# Designing a nanobody against DndE

The target is DndE, a bacterial DNA sulfur modification protein, or possibly one domain of it. Its site is mostly helical, with adjoining loops, and mixes nonpolar, polar and charged residues.

Target: MSIEHIKLSQKERENLIRLKRLTGIKNWNTLCRWAFCISLANPDKPRRSKIVSDSSLEMTWKVFGGKHHEIYTALLIHRCRQDGIELNDEKMMEQFRYHLKRGIDTLTMDREIKSIDGLHSRALEDEAT

Starting nanobody: QVQLQESGGGLVQAGGSLRLSCTTSGRTSGILLLSWFRQAPGEEREFVGAIFVRNGYTYYADSVKGRFTISRDNAKNTFYLQMNSLKTEDTAVYYCAATRFAGDLGRPEVYDYWGQGTQVTVSS

The two are predicted to dock like this:
Amino acid sequence: MSIEHIKLSQKERENLIRLKRLTGIKNWNTLCRWAFCISLANPDKPRRSKIVSDSSLEMTWKVFGGKHHEIYTALLIHRCRQDGIELNDEKMMEQFRYHLKRGIDTLTMDREIKSIDGLHSRALEDEAT
Amino acid sequence: QVQLQESGGGLVQAGGSLRLSCTTSGRTSGILLLSWFRQAPGEEREFVGAIFVRNGYTYYADSVKGRFTISRDNAKNTFYLQMNSLKTEDTAVYYCAATRFAGDLGRPEVYDYWGQGTQVTVSS
């Protein structure tokens, strides 16, 4: 079971551009990892929504997850099991996209995001692996 | 803004058990993740495991899976590292850490808040 490729909606891309400005984080994958984990921390199941993939913003799973991409795979599987989701590639991709969208929306609405110290120093490039 | 304090370190025989505690205080709202790292002399800090604050999910480094368990007591603002079947190579200073930001979770640079560390020594 694996996710290989991620392609985002235009709305997600626009919100990530806003987040880049607010945080100074340069890398799309860093913001996407943050958004994904924000959604995982929410105890409510993410709402089902139409998955839209109409932007030029795309990346492989390994680019998304960086050096320790296996952590994010394990987190997704664990969350899907907790939520009673059938573990197959199609369902895992759907759940990932629901979480990513919710996380981006949550960060975009968060008034405290620009007061988080040290975000720039933590936005390191994932060049190895 | 967030203060972390480890306790519970000490000397233990190989094969034994030890439980570390990390007490959190200050502005803890929005903390996404609480993690344990360790550092042996002459080495870089190594990720040990983490717990997601809101849902209790845990993740462990391969070197400690099945031997170490992370848990949390929200009433005491404390999270724990239960270490079983200890080996001499587990000897290190253990640090707890916290972040509101989830870059590469295995990298120490992601974490803003650190405890002072507690020494764990495993003798043969």

All structures and effects on binding here are computed, based on a model's assessment of the interface, and none is measured. Numbering is sequential along each chain. Each mutant edits the nanobody's binding loops (CDRs), building on and competing with the current lead, the best design so far.

## Mutant 1

Q: What follows from Y to D at position 57 (CDR2) and T to D at position 99 (CDR3)?

A: Predicted affinity falls, so the start remains the current lead. Both edits add negative charge, but neither design has a reliable pose to explain the result.

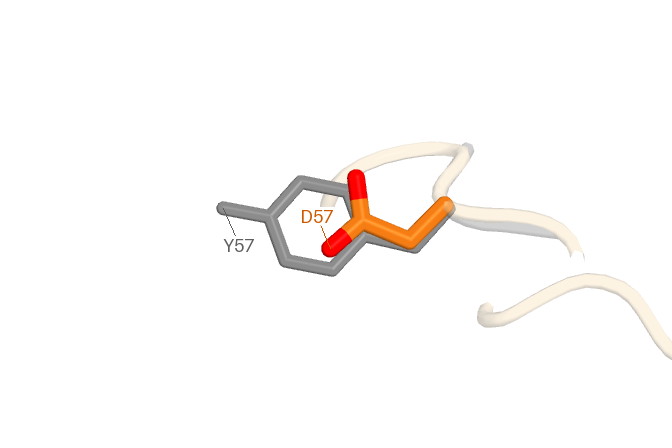
Y to D at position 57, old binder overlaid on the new pose, with old side chains gray, new ones orange and target residues blue, though none is near enough here. Only one of the repeated predictions is pictured each time, with dashes for its possible hydrogen bonds; the description keeps to bonds found in a majority of the models.

## Mutant 2

Q: What about G to S at position 103 and R to I at position 107, both in CDR3?

A: The pair underperforms in silico and is dropped. It removes a flexible glycine and a positive charge, but contacts are uncertain before and after.

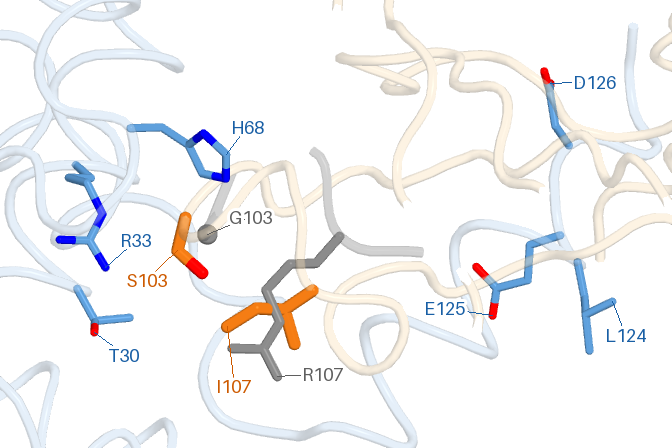
G to S at position 103 and R to I at position 107, with target T30, R33, H68 and D126.

## Mutant 3

Q: How do Y to V at position 59 (CDR2) and F to Y at position 101 (CDR3) fare?

A: They are expected to hurt and are discarded. One position loses a ring and the other gains a hydroxyl, with no dependable pose to show which matters.

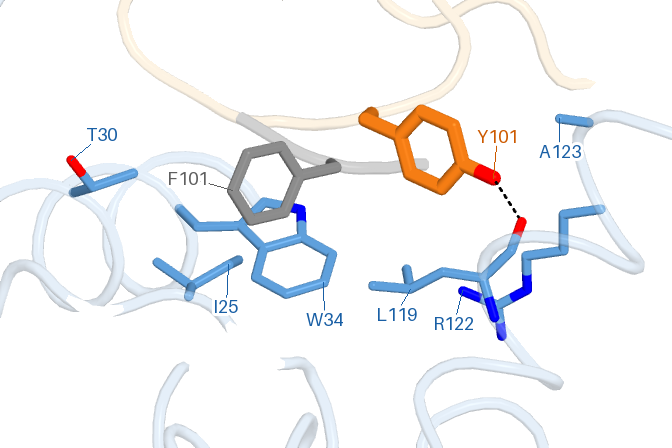
F to Y at position 101, with target I25, T30 and W34.

## Mutant 4

Q: What comes of R to D at position 54 (CDR2) and L to P at position 105 (CDR3)?

A: A predicted loss leaves the current lead unchanged. Aspartate reverses a charge and proline constrains the backbone, but the nanobody's placement is too uncertain to assign a cause.

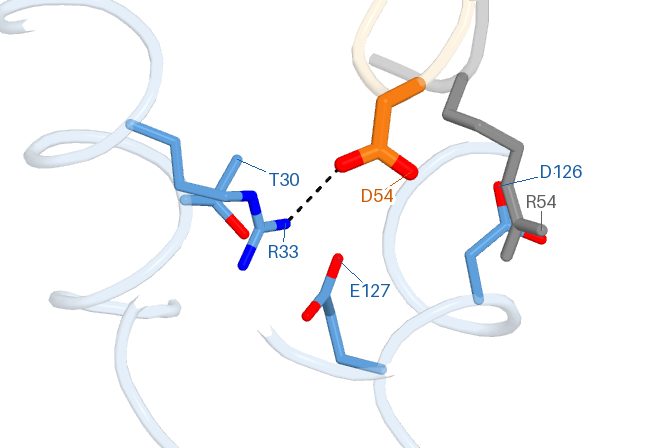
R to D at position 54, old binder overlaid on the new pose, with target T30, R33, D126 and E127.

## Mutant 5

Q: What happens with R to A at position 54 and N to S at position 55, both in CDR2?

A: A large predicted gain makes this the current lead. A credible pose emerges, with binder A54 against target A41 and a backbone hydrogen bond linking binder S55 to target H78. Small alanine may fit this nonpolar spot better than long, charged arginine, though either edit could be responsible.

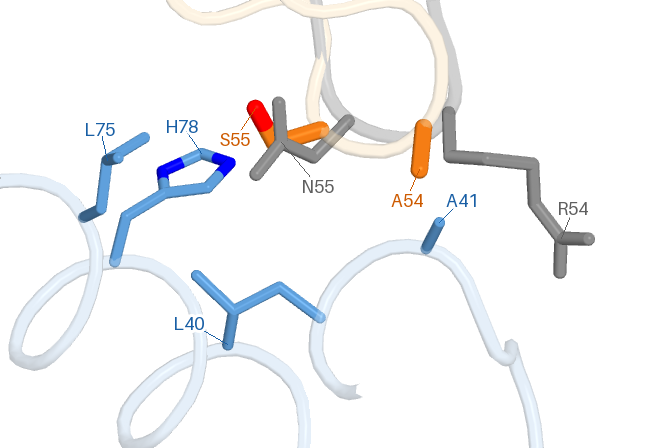
R to A at position 54 and N to S at position 55, old binder overlaid on the new pose, with target L40, A41, L75 and H78.

## Mutant 6

Q: What about Y to I at position 57 (CDR2) and D to A at position 112 (CDR3)?

A: They are predicted to boost binding greatly, and both join the current lead. Binder Y57 lies against target A74 and L75, whereas I57 meets L75 and H78, a helical patch that may suit a compact hydrophobe.

Binder position 112 gives up a salt bridge with target R122 and now only grazes target D117 and G118. Binder S55 also loses its hydrogen bond. Better packing might outweigh these losses, but neither edit is tested alone.

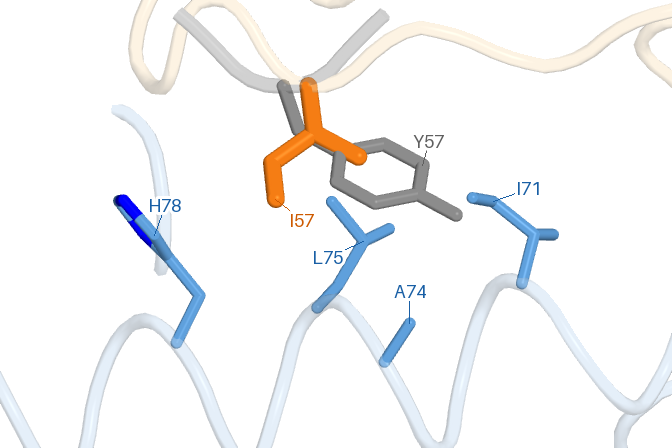
Y to I at position 57, with target I71, A74, L75 and H78.

## Mutant 7

Q: How do S to H at position 55 (CDR2) and F to Y at position 101 (CDR3) fare?

A: Predicted affinity falls sharply, and the current lead stays. Binder S55 skims target L75 and H78, while H55 contacts L40 and H78 and hydrogen bonds to the L40 backbone. Either ring at binder position 101 meets target I25, T30 and W34, and binder R107 gains a hydrogen bond to the backbone of target E125. These added contacts do not explain the loss.

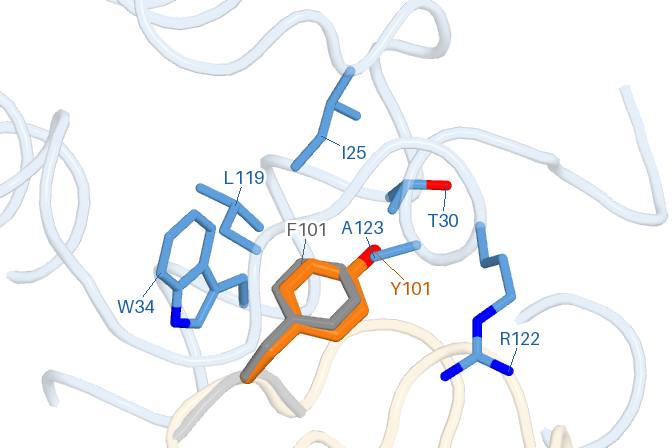
F to Y at position 101, with target I25, T30, W34 and L119.

## Mutant 8

Q: What follows from L to I at position 32 (CDR1) and L to K at position 105 (CDR3)?

A: A large predicted loss rules them out. In the current lead, these leucines touch target I38 and H68 respectively, while the mutant has no reliable pose. Altered branching or the new charge may disturb that packing.

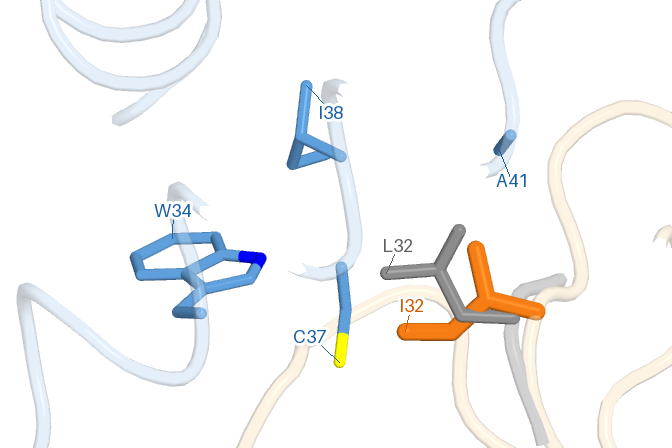
L to I at position 32, overlaid on the earlier pose, with target W34, C37, I38 and A41.

## Mutant 9

Q: What comes of G to H at position 103 and R to Y at position 107, both in CDR3?

A: They are expected to hurt badly and are dropped. Beforehand, binder G103 makes a backbone hydrogen bond to target R33, and binder R107 bonds to the backbone of target D126. Afterward, the pose is uncertain. Histidine may crowd the loop, and tyrosine may suit the target's acidic stretch less than arginine does.

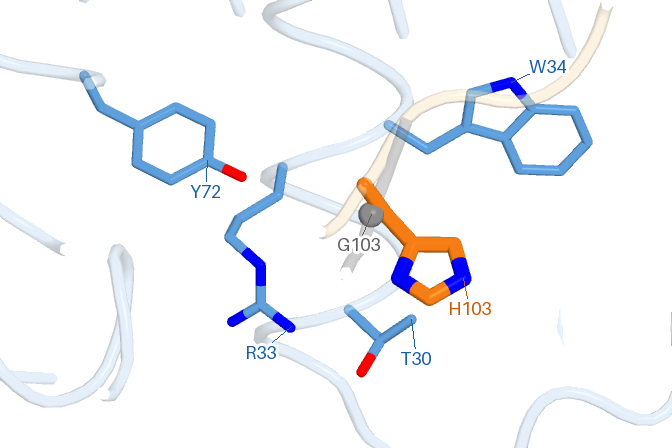
G to H at position 103, with target T30, R33, W34 and Y72.

## Mutant 10

Q: What happens with G to Y at position 103 and A to M at position 112, both in CDR3?

A: The mutant greatly underperforms in silico and is set aside. Binder Y103 keeps the backbone bond to target R33, adds one to Y72, and contacts I25, T30, R33 and W34. Binder position 112 moves from grazing target D117 and G118 to meeting A123, and binder S55 settles against target H78. The pose shifts, suggesting that the added bulk displaces a better arrangement.

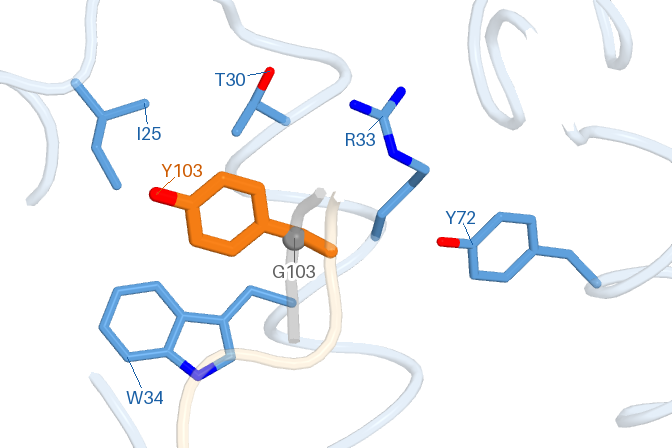
G to Y at position 103, with target I25, T30, R33, W34 and Y72.

## Mutant 11

Q: What about L to W at position 32 (CDR1) with G to Y at position 103 (CDR3)?

A: The pair is predicted to diminish binding severely, so the current lead stands. With no trustworthy pose, the original contacts to target I38 and R33 are in doubt. Two large rings may exceed the available space.

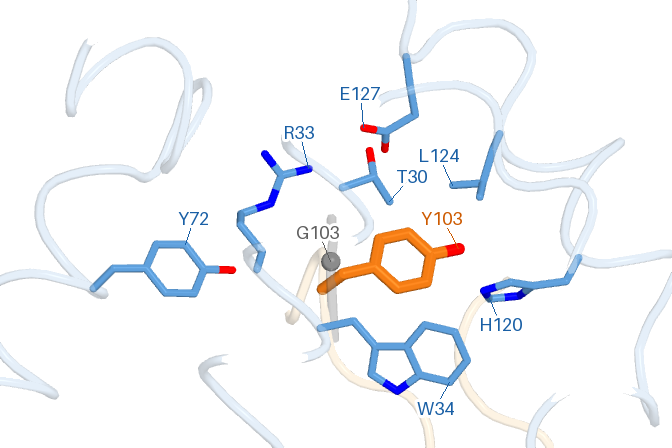
G to Y at position 103, with target T30, R33, W34 and Y72.

## Mutant 12

Q: How do T to A at position 58 (CDR2) and G to N at position 103 (CDR3) fare?

A: Predicted affinity falls steeply, and neither is kept. The pose becomes uncertain. Binder T58 only brushes target I71, so disturbing binder G103 and its bond to target R33 seems the likelier cause, though this is unproven.

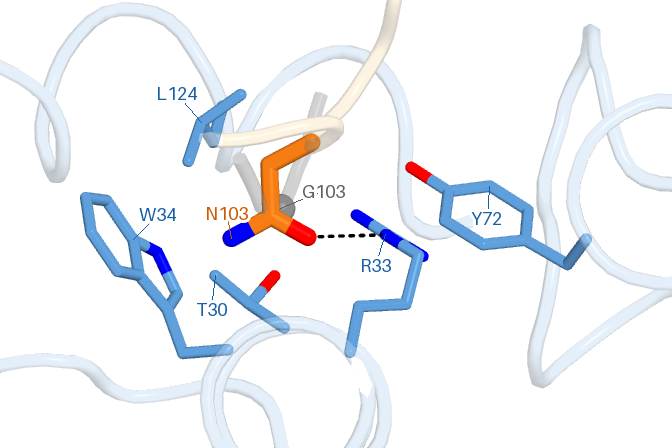
G to N at position 103, with target T30, R33, W34 and Y72.

## Mutant 13

Q: What follows from I to S at position 57 (CDR2) and Y to T at position 113 (CDR3)?

A: The predicted loss is large, and both are discarded. Binder I57 rests against target L75 and H78, while binder Y113 contacts and hydrogen bonds to target D117. Their short, polar replacements probably cannot do the same jobs, and no dependable pose remains.

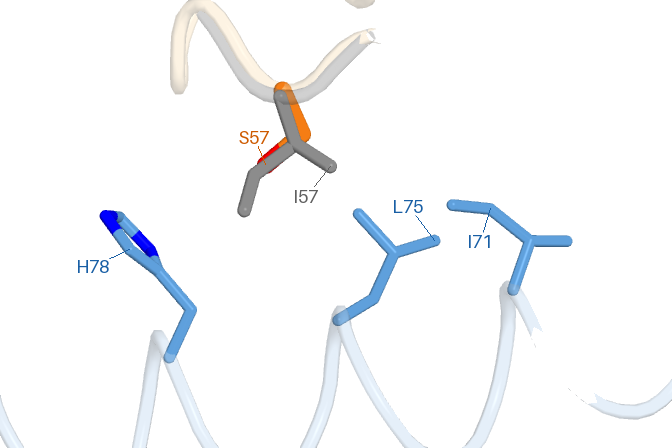
I to S at position 57, overlaid on the earlier pose, with target I71, L75 and H78.

## Mutant 14

Q: What comes of R to L at position 100 and V to Y at position 110, both in CDR3?

A: They are expected to hurt greatly, leaving the current lead in place. Binder position 100 retains its backbone bond to target W34. Binder V110 nestles against target R122, but Y110 merely skims target T30 in a shifted pose. The ring may be too large, although losing arginine could also matter.

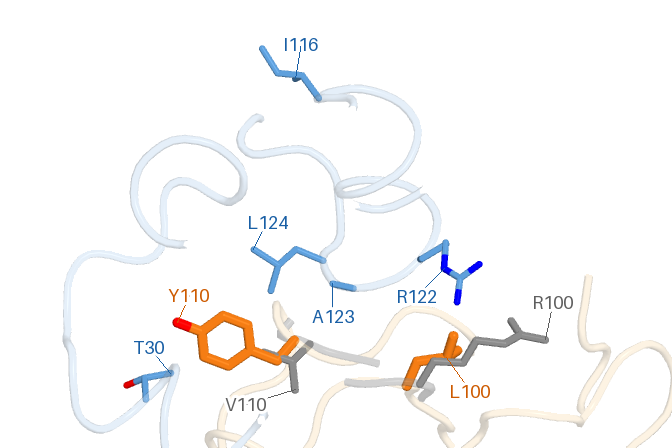
R to L at position 100 and V to Y at position 110, with target T30, I116 and R122.

## Mutant 15

Q: What happens with F to I at position 52 (CDR2) and L to I at position 105 (CDR3)?

A: This mutant underperforms in silico by a wide margin and is dropped. Binder position 52 keeps target I71 and L75 as neighbors and adds A74 and H78. Binder position 105 keeps target H68, adding I71 and a backbone bond to Y72. These contacts belong to a different pose and do not account for the loss.

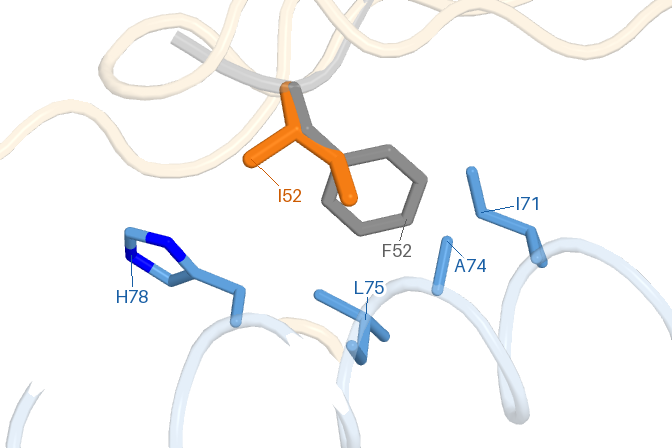
F to I at position 52, old binder overlaid on the new pose, with target I71, A74, L75 and H78.

## Mutant 16

Q: What about S to R at position 55 (CDR2) and G to L at position 103 (CDR3)?

A: They are predicted to diminish binding sharply and are not kept. Binder S55 lightly touches target L75 and H78, and binder G103 bonds to target R33. Enlarging both leaves no reliable pose, perhaps through crowding.

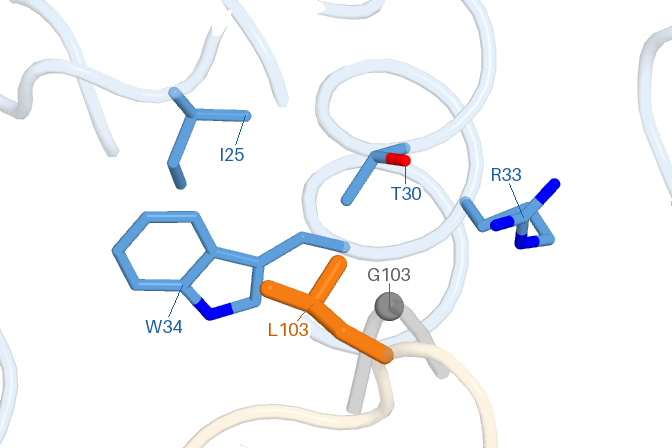
G to L at position 103, overlaid on the earlier pose, with target I25, T30, R33 and W34.

## The resulting design

Mutant 6 is best overall, far ahead of the start in predicted binding, with a confidently modelled interface. It carries R to A at position 54, N to S at position 55, Y to I at position 57 and D to A at position 112.

Final nanobody: QVQLQESGGGLVQAGGSLRLSCTTSGRTSGILLLSWFRQAPGEEREFVGAIFVASGITYYADSVKGRFTISRDNAKNTFYLQMNSLKTEDTAVYYCAATRFAGDLGRPEVYAYWGQGTQVTVSS

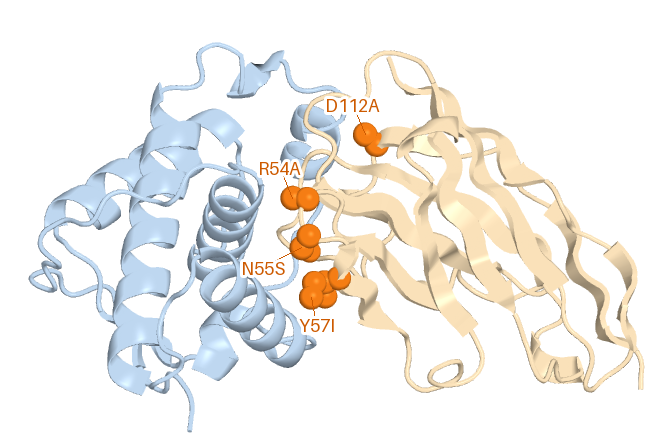
The final complex, with the target pale blue, the binder pale orange and side chains that differ from the start as orange spheres.

## What DndE wants from a binder

In CDR1 and CDR2, the predictions favor nonpolar packing against the helices: binder L32 on target I38, aromatic F52 on target I71 and L75, small A54 on target A41, and I57 on target L75 and H78. Binder Y59 adds a hydrogen bond to target H68. Small residues are favored at positions 55 and 112.

In CDR3, they favor keeping binder F101 against target I25, T30 and W34, and binder A102, L105 and V110 against target C37, H68 and R122 respectively. Binder R100 and G103 supply backbone hydrogen bonds, while the polar side chains of R107 and Y113 reach target D126 and D117.

Because edits come in pairs, each preference is an inference. The most consistent is glycine at position 103, since every mutant replacing it underperforms in silico. The predictions also discourage small polar residues at 57, tyrosine at 101, replacing either interface leucine, and bulk that adds contacts while moving the pose.